Target, a bacterial nucleotidyltransferase family protein: MSIAKKNGNRGARSARGNPELARAKRILHKHLPELRERYSVKTLGVFGSYVRGEQKKKSDLDLLIEFEQTPTLLEFVHLKRHLGDLVGIPVDLVLKKTLKPHIGRYILAEVVPIA

Starting antibody Fv: VH: QVQLPESGPRLVKPSETLSLTCSVSGESISNSKNRWTWIRQHPGKGLEWIGNIQSSGITLYSPSLKTRLTISIDTSKNQFYLRLNSATAADTAVYYCARAKLTRIGGIRSHYAMDVWGQGTTVTVSS VL: DIVMTQSPLSLPVTPGEPASISCRSSQSLLDIFGRDTLDWYLQKPGQSPQLLIYLASNRASGVPDRFSGSGSGTYFTLKISRVEAEDVGVYYCMQSVKSPRTFGQGTKVEIK

Structure prediction before any mutation:
Amino acid sequence: MSIAKKNGNRGARSARGNPELARAKRILHKHLPELRERYSVKTLGVFGSYVRGEQKKKSDLDLLIEFEQTPTLLEFVHLKRHLGDLVGIPVDLVLKKTLKPHIGRYILAEVVPIA
Amino acid sequence: QVQLPESGPRLVKPSETLSLTCSVSGESISNSKNRWTWIRQHPGKGLEWIGNIQSSGITLYSPSLKTRLTISIDTSKNQFYLRLNSATAADTAVYYCARAKLTRIGGIRSHYAMDVWGQGTTVTVSS
Amino acid sequence: DIVMTQSPLSLPVTPGEPASISCRSSQSLLDIFGRDTLDWYLQKPGQSPQLLIYLASNRASGVPDRFSGSGSGTYFTLKISRVEAEDVGVYYCMQSVKSPRTFGQGTKVEIK
Repeated sequence: MSIAKKNGNRGARSARGNPELARAKRILHKHLPELRERYSVKTLGVFGSYVRGEQKKKSDLDLLIEFEQTPTLLEFVHLKRHLGDLVGIPVDLVLKKTLKPHIGRYILAEVVPIA
Repeated sequence: QVQLPESGPRLVKPSETLSLTCSVSGESISNSKNRWTWIRQHPGKGLEWIGNIQSSGITLYSPSLKTRLTISIDTSKNQFYLRLNSATAADTAVYYCARAKLTRIGGIRSHYAMDVWGQGTTVTVSS
Repeated sequence: DIVMTQSPLSLPVTPGEPASISCRSSQSLLDIFGRDTLDWYLQKPGQSPQLLIYLASNRASGVPDRFSGSGSGTYFTLKISRVEAEDVGVYYCMQSVKSPRTFGQGTKVEIK
């Protein structure tokens, strides 16, 4: 069977069984109004090792992001750092529209929305 | 030049819905670099930010008004709207619409300043 | 909510003299880019507010250079180097670092 879990409940089950993920999701959800107003965030979701329950101490929190208005590279880097500071875990921030078809299929299948 | 006239009933009875229209001229309301904003000013008092809407329909509301507040947009009419349910005397104010335009300093674009305001319309909530 | 406190609330001025208005915030107004997200507005008598200064120190288009803004973090100042009769009105500071956006209570500038 594939490494990726098959249903949308994967993130919800992982959040309950992964207190680090649950905490990160709660913090990001709390700040979502600011992210939408100031940084034009359209969607935000978690994927990768934290969703699959495979994270290690050094693992980045993988976030998939979409914007109403695409930021500059400098803005994107600052937002990545800000999200890491908010959750207390280094963040790897991936722009949804840059996903390649091959790996993008796997990411989209497992992503758990922040809302 | 961009103009933002407000319109709607000037007298609203208590418990009824306060409804206002902001008509945007001189610019398309679909511009994603703008936040279409409502502000009010109570008699003899300062300014209060009510909320805003993006052309996509994404809204942000003042927490104190959120349970009664709807801001909406109609891009085909180049208008955005304010609805405030269950009006009380405390809602008596001059209501302004404004364009909060994305500003830019050194390649950083995440600041919106209200650079165009409507003329304001007075709404009185009274029996 | 971030509370914005202006001082003074009333400022009688003599034309030709300098004027200064302060604005204090209950939290830092620095955004994630290190910018102070504080704007100044002027509402002249009978008019809608107009933008004077954005991001603490940047004059909006058409604003005379006698207006200047300064400050950082939680304390900000608007200065008028030589007040003119047309500068009368109510001045508001506003923060936009957090939702909801909040204004100071206003400083009424009037001729002595």

The site combines two helical stretches, Pro33 to Tyr39 and Glu75 to His82, with Ser40, Lys42 and the loop from Glu68 to Thr72. Antibody residues carry H: or L: for the heavy or light chain and are numbered sequentially along each; target residues have no prefix. All structures and outcomes here come from computation, and no affinity has been measured.

## Round 1: CDR-L1

Swapped into the starting design, L:F33L/L:R35D is predicted to impair binding severely. In the parent sequence, L:Phe33 rests against Tyr39, Glu75 and His78, while L:Arg35 sits near the like-charged Arg38. Aspartate should relieve that repulsion, but leucine gives up a broad aromatic face. The variant cannot be placed reliably, so lost packing is only a possible explanation.

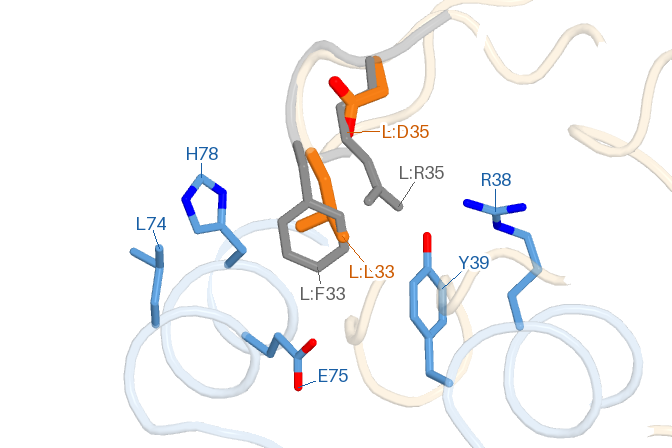
L:F33L/L:R35D is laid onto the earlier pose near Arg38, Tyr39, Glu75 and His78, with old side chains gray, new ones orange and target residues blue. Each close-up shows one of several predicted models, with close polar atoms joined by dashes; only those that persist from model to model count as bonds in the text.

## Round 2: CDR-H2, L1 and L3

All told, the H:S56D/L:I32T/L:V97L/L:S99R variant is predicted to bind far more weakly. No dependable pose emerges. Of the replaced residues, only L:Ile32 is well engaged, nestling among Tyr39, His78, Leu79 and His82. A smaller, polar threonine probably suits that patch poorly, although the other swaps may contribute.

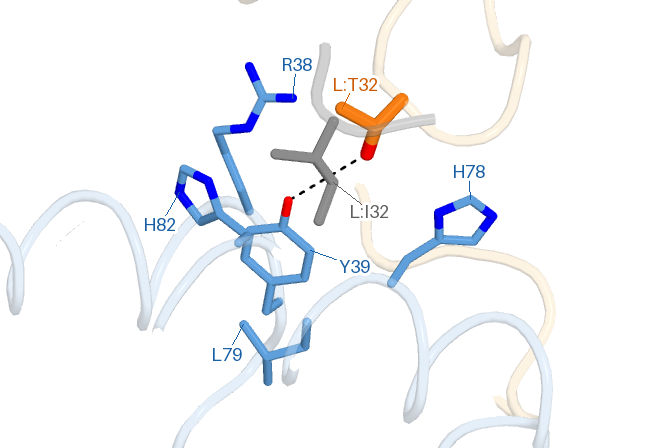
L:I32T is shown with Tyr39, His78, Leu79 and His82.

## Round 3: CDR-H1 and H3

With H:K33A/H:L102Y in place, the target is predicted to be engaged better than by the parent sequence. Both positions only graze Gln69, before and after. The gains lie elsewhere: H:Asn52 meets Glu37, H:Tyr112 lies against Arg38, and L:Arg101 adds a salt bridge to Glu34. The pair may help neighboring loops settle, and both swaps are carried forward.

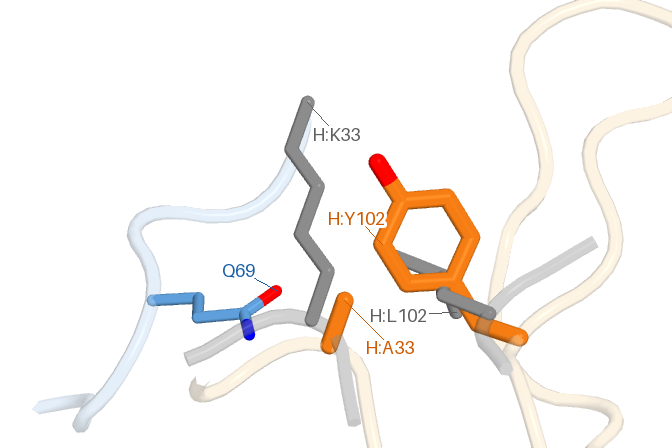
H:K33A/H:L102Y is shown beside Gln69.

## Round 4: CDR-H3 and L3

When H:T103G/L:S99M is introduced, predicted binding weakens. Neither threonine nor glycine at H:103 holds a steady contact, and L:Met99 loses the serine's faint touch on Glu34. In CDR-H3, H:Tyr102 and H:Arg104 gain contacts with Gln69 and Thr72, but H:Arg109 lets go of the Thr70 backbone and H:Ser110 leaves Tyr39. This rearrangement could reflect either swap.

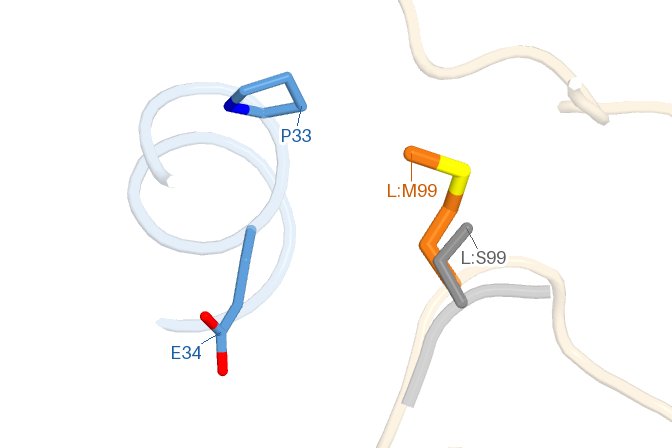
L:S99M is shown near Pro33 and Glu34.

## Round 5: CDR-H3 and L3

With H:G106L/L:R101V, the binder is expected to bind much less tightly. H:Gly106 barely reaches Leu74, while L:Arg101 forms salt bridges with Glu34 and Glu37, despite lying close to Arg38. Valine cannot make those bridges, and leucine may restrict a loop that relies on glycine's flexibility. Without a trustworthy pose, the cause stays open.

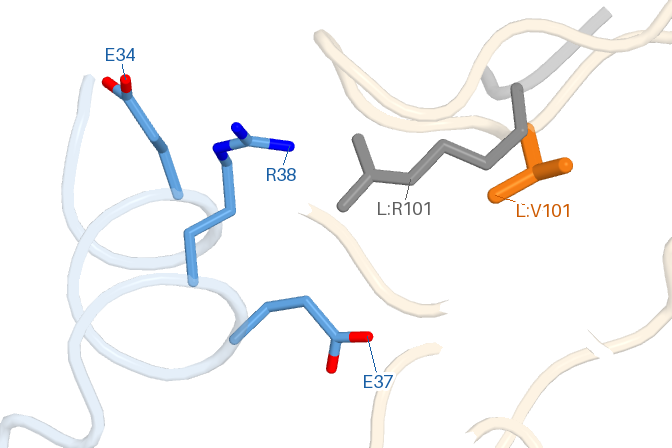
L:R101V is shown with Glu34, Glu37 and Arg38.

## Round 6: CDR-H3

Swapped into the parent sequence, H:Y112R boosts predicted binding. Where tyrosine leans on Arg38, arginine hydrogen-bonds to the backbone of Glu37 and Arg38. Carbonyls near the end of a helix often lack partners, so a long, positively charged donor plausibly fits well here. H:Tyr102 also gains a hydrogen bond to Gln69. The swap is kept.

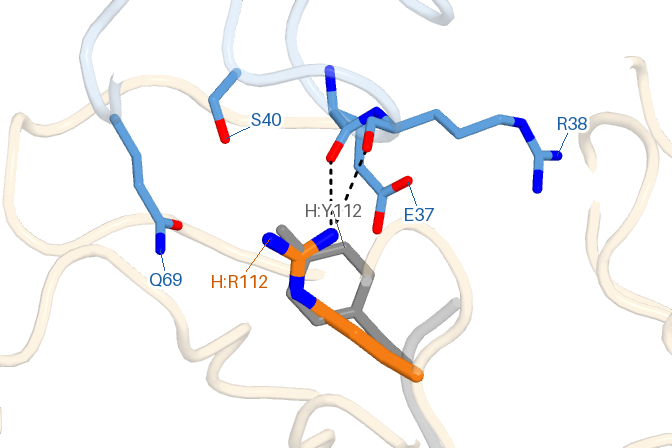
H:Y112R is shown with Glu37, Arg38, Ser40 and Gln69.

## Round 7: CDR-H2 and L3

The H:Q54H/L:S99M variant is predicted to bind far more weakly overall. H:Gln54 hydrogen-bonds to the Arg36 backbone, whereas histidine lies against Glu68 instead. H:Arg35 also turns to Glu68, forming a salt bridge but abandoning Glu37 and Ser40. L:Met99 now reaches Pro33 and Glu37. In this setting, the new contacts apparently fail to repay the lost hydrogen bonds.

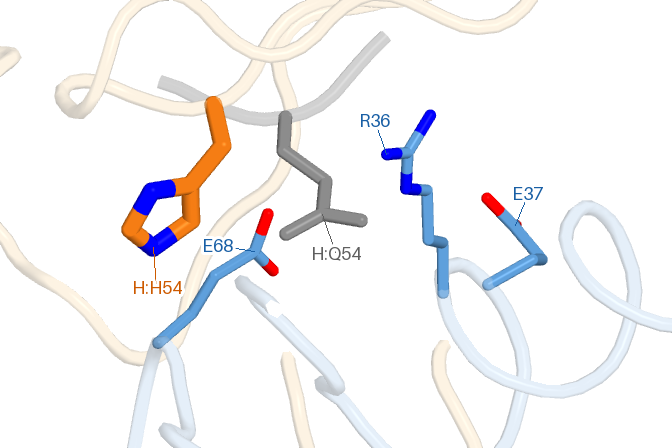
H:Q54H is shown with Arg36, Glu37 and Glu68.

## Round 8: CDR-L3

With L:S99M alone, the target is predicted to be engaged less well than by the parent sequence. Serine brushes Glu34, but methionine finds no steady partner. A flexible, hydrophobic side chain offers little unless it has a surface to lie on, though so small a contact change does not fully explain the decline.

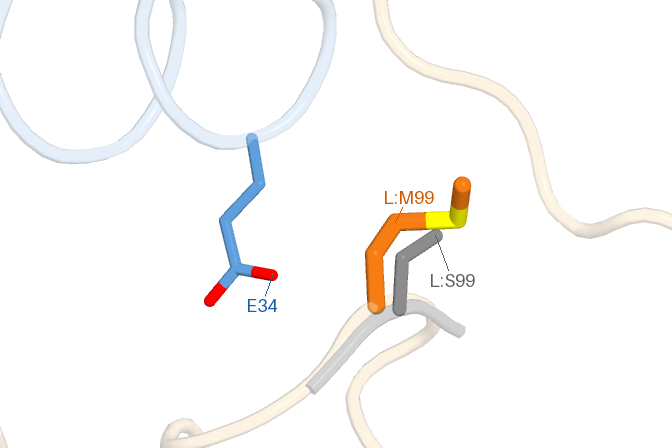
L:S99M is shown beside Glu34.

## Round 9: CDR-H2, H3, L1 and L3

When H:Q54H/H:S110P/L:R35Q/L:S99M is introduced, predicted binding improves. The pose shifts, and L:Met99 now covers Pro33, Glu34 and Glu37 while its backbone hydrogen-bonds to Glu34. H:Pro110 trades the serine's contact with Tyr39 for packing on Glu75 and a backbone hydrogen bond to Arg38. L:Gln35, replacing an unengaged arginine, just grazes Arg38. H:His54 and H:Arg35 move to Glu68 as in round 7, and H:Arg104 engages Thr70 and Thr72.

Only H:S110P and L:R35Q distinguish this variant from round 7, so one or both account for the reversal, perhaps by stiffening CDR-H3 or removing positive charge near Arg38. All four swaps are carried forward.

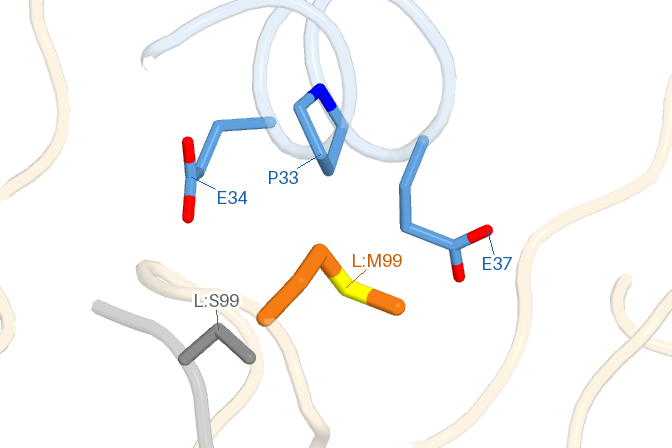
L:S99M is shown with Pro33, Glu34 and Glu37.

## Round 10: CDR-H3 and L1

With H:H111Y/L:T37S, the binder is expected to bind much less tightly. H:His111 hydrogen-bonds to Arg38, which tyrosine hardly reaches. L:Ser37 forms its own hydrogen bond to Arg38, in place of the threonine's packing. Despite gains at Leu74 and His78, L:Asp31 slips off Tyr39, and L:Lys98 and L:Met99 lose contacts with Glu34. A looser light-chain grip may explain the drop.

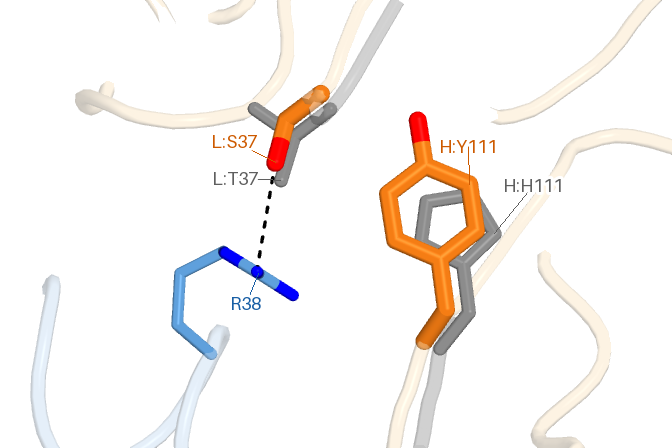
H:H111Y/L:T37S is shown around Arg38.

## Round 11: CDR-H3 and L3

Swapped into the parent sequence, H:Y102D/L:V97S is predicted to impair binding sharply. H:Tyr102 by now rests on Ser40 and Gln69, whereas L:Val97 only skims Glu34 and Arg38. Aspartate removes the ring and brings negative charge to an already acidic site. That makes it the likelier cause, but there is no reliable pose to check.

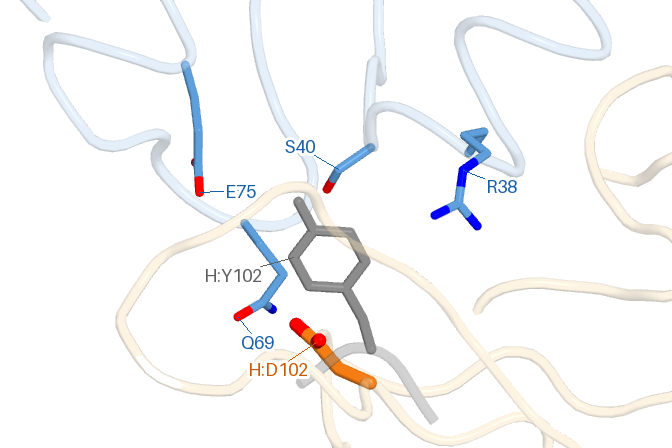
H:Y102D is laid onto the earlier pose near Ser40 and Gln69.

## Round 12: CDR-H3 and L3

All told, H:R112Y/L:V97L is predicted to bind far more weakly. H:Arg112 hydrogen-bonds to the Glu37 backbone and forms a salt bridge with Glu68. Tyrosine gives up both, touching Glu37 and hydrogen-bonding to Ser40 instead. L:Leu97 stays as peripheral as valine, while L:Asp31 and L:Ile32 lose contacts with Tyr39. Together with round 6, this suggests that H:112 prefers arginine.

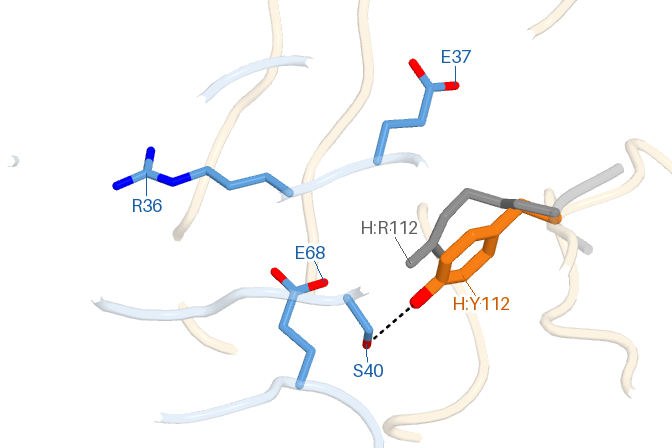
H:R112Y is shown with Glu37, Ser40 and Glu68.

## Round 13: CDR-H3

With H:R109M in place, predicted engagement is much worse than with the parent sequence. Neither side chain touches the target steadily, yet L:Asp31 loses its packing on Tyr39 and L:Met99 its packing on Glu34. Direct contacts do not explain this. The arginine may support the loop's shape or supply useful charge near an acidic surface.

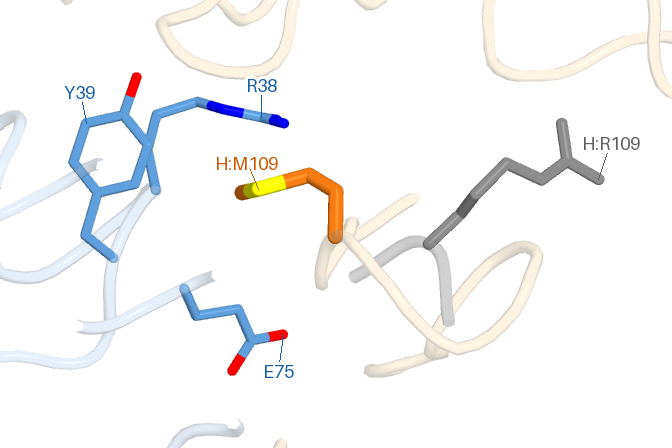
H:R109M is shown near Arg38, Tyr39 and Glu75.

## Round 14: CDR-H3 and L3

When H:H111Y/L:R101V is introduced, predicted binding improves. Tyrosine again forfeits the hydrogen bond to Arg38, valine drops the salt bridge to Glu37, and L:Asp31 loses its bridge to Arg38. However, H:Ser32 gains a hydrogen bond to the Glu68 backbone and H:Ala33 settles on Gln69, which may compensate. Each swap appeared earlier in a weaker variant with a different partner, so context seems to matter. Both are kept.

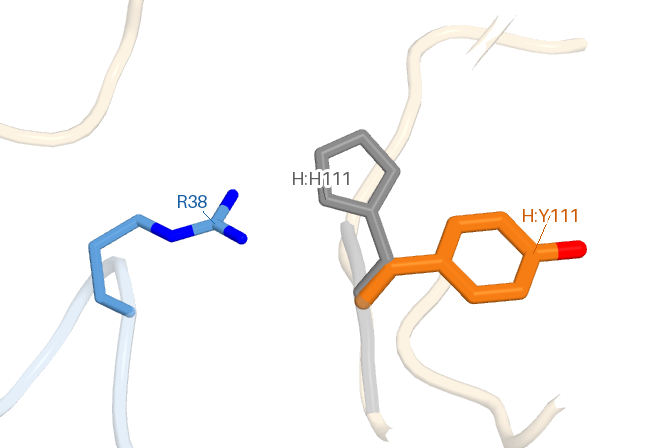
H:H111Y is shown beside Arg38.

## What the target wants

The best design has a confidently modelled interface and is predicted to bind far better than the start. It carries H:K33A/H:Q54H/H:L102Y/H:S110P/H:H111Y/H:Y112R and L:R35Q/L:S99M/L:R101V.

Final sequence: VH: QVQLPESGPRLVKPSETLSLTCSVSGESISNSANRWTWIRQHPGKGLEWIGNIHSSGITLYSPSLKTRLTISIDTSKNQFYLRLNSATAADTAVYYCARAKYTRIGGIRPYRAMDVWGQGTTVTVSS VL: DIVMTQSPLSLPVTPGEPASISCRSSQSLLDIFGQDTLDWYLQKPGQSPQLLIYLASNRASGVPDRFSGSGSGTYFTLKISRVEAEDVGVYYCMQSVKMPVTFGQGTKVEIK

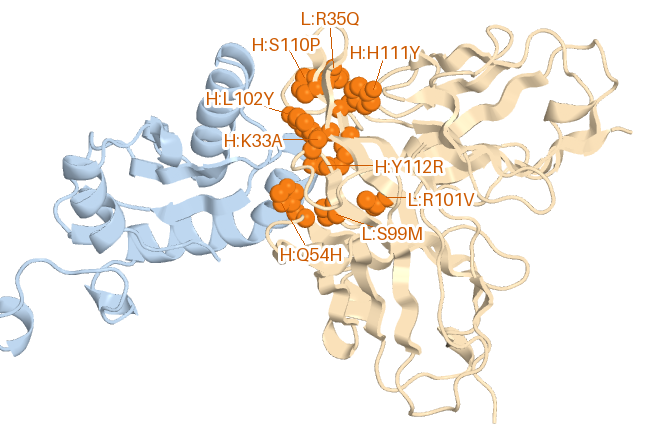
The final complex has the target in pale blue, the binder in pale orange and the changed side chains as orange spheres.

The predictions favor hydrophobic and aromatic side chains against Tyr39, His78 and their neighbors, supplied by L:Ile32 and L:Phe33, and a ring at H:102 against Ser40 and Gln69. They favor arginines facing Glu68 and Glu75, at H:35, H:112 and H:104. The clearest case is H:Arg112, which also binds the Glu37 backbone. Around Pro33 and Glu37, H:Leu60 and L:Met99 provide nonpolar cover, but the methionine is favored only in company, here with H:His54, H:Pro110 and L:Gln35.

The predictions argue against shrinking L:32, L:33 or L:37 and against aspartate at H:102, although these were tested only in combinations. They also warn against replacing a residue merely because it lacks contacts, as H:Arg109 shows.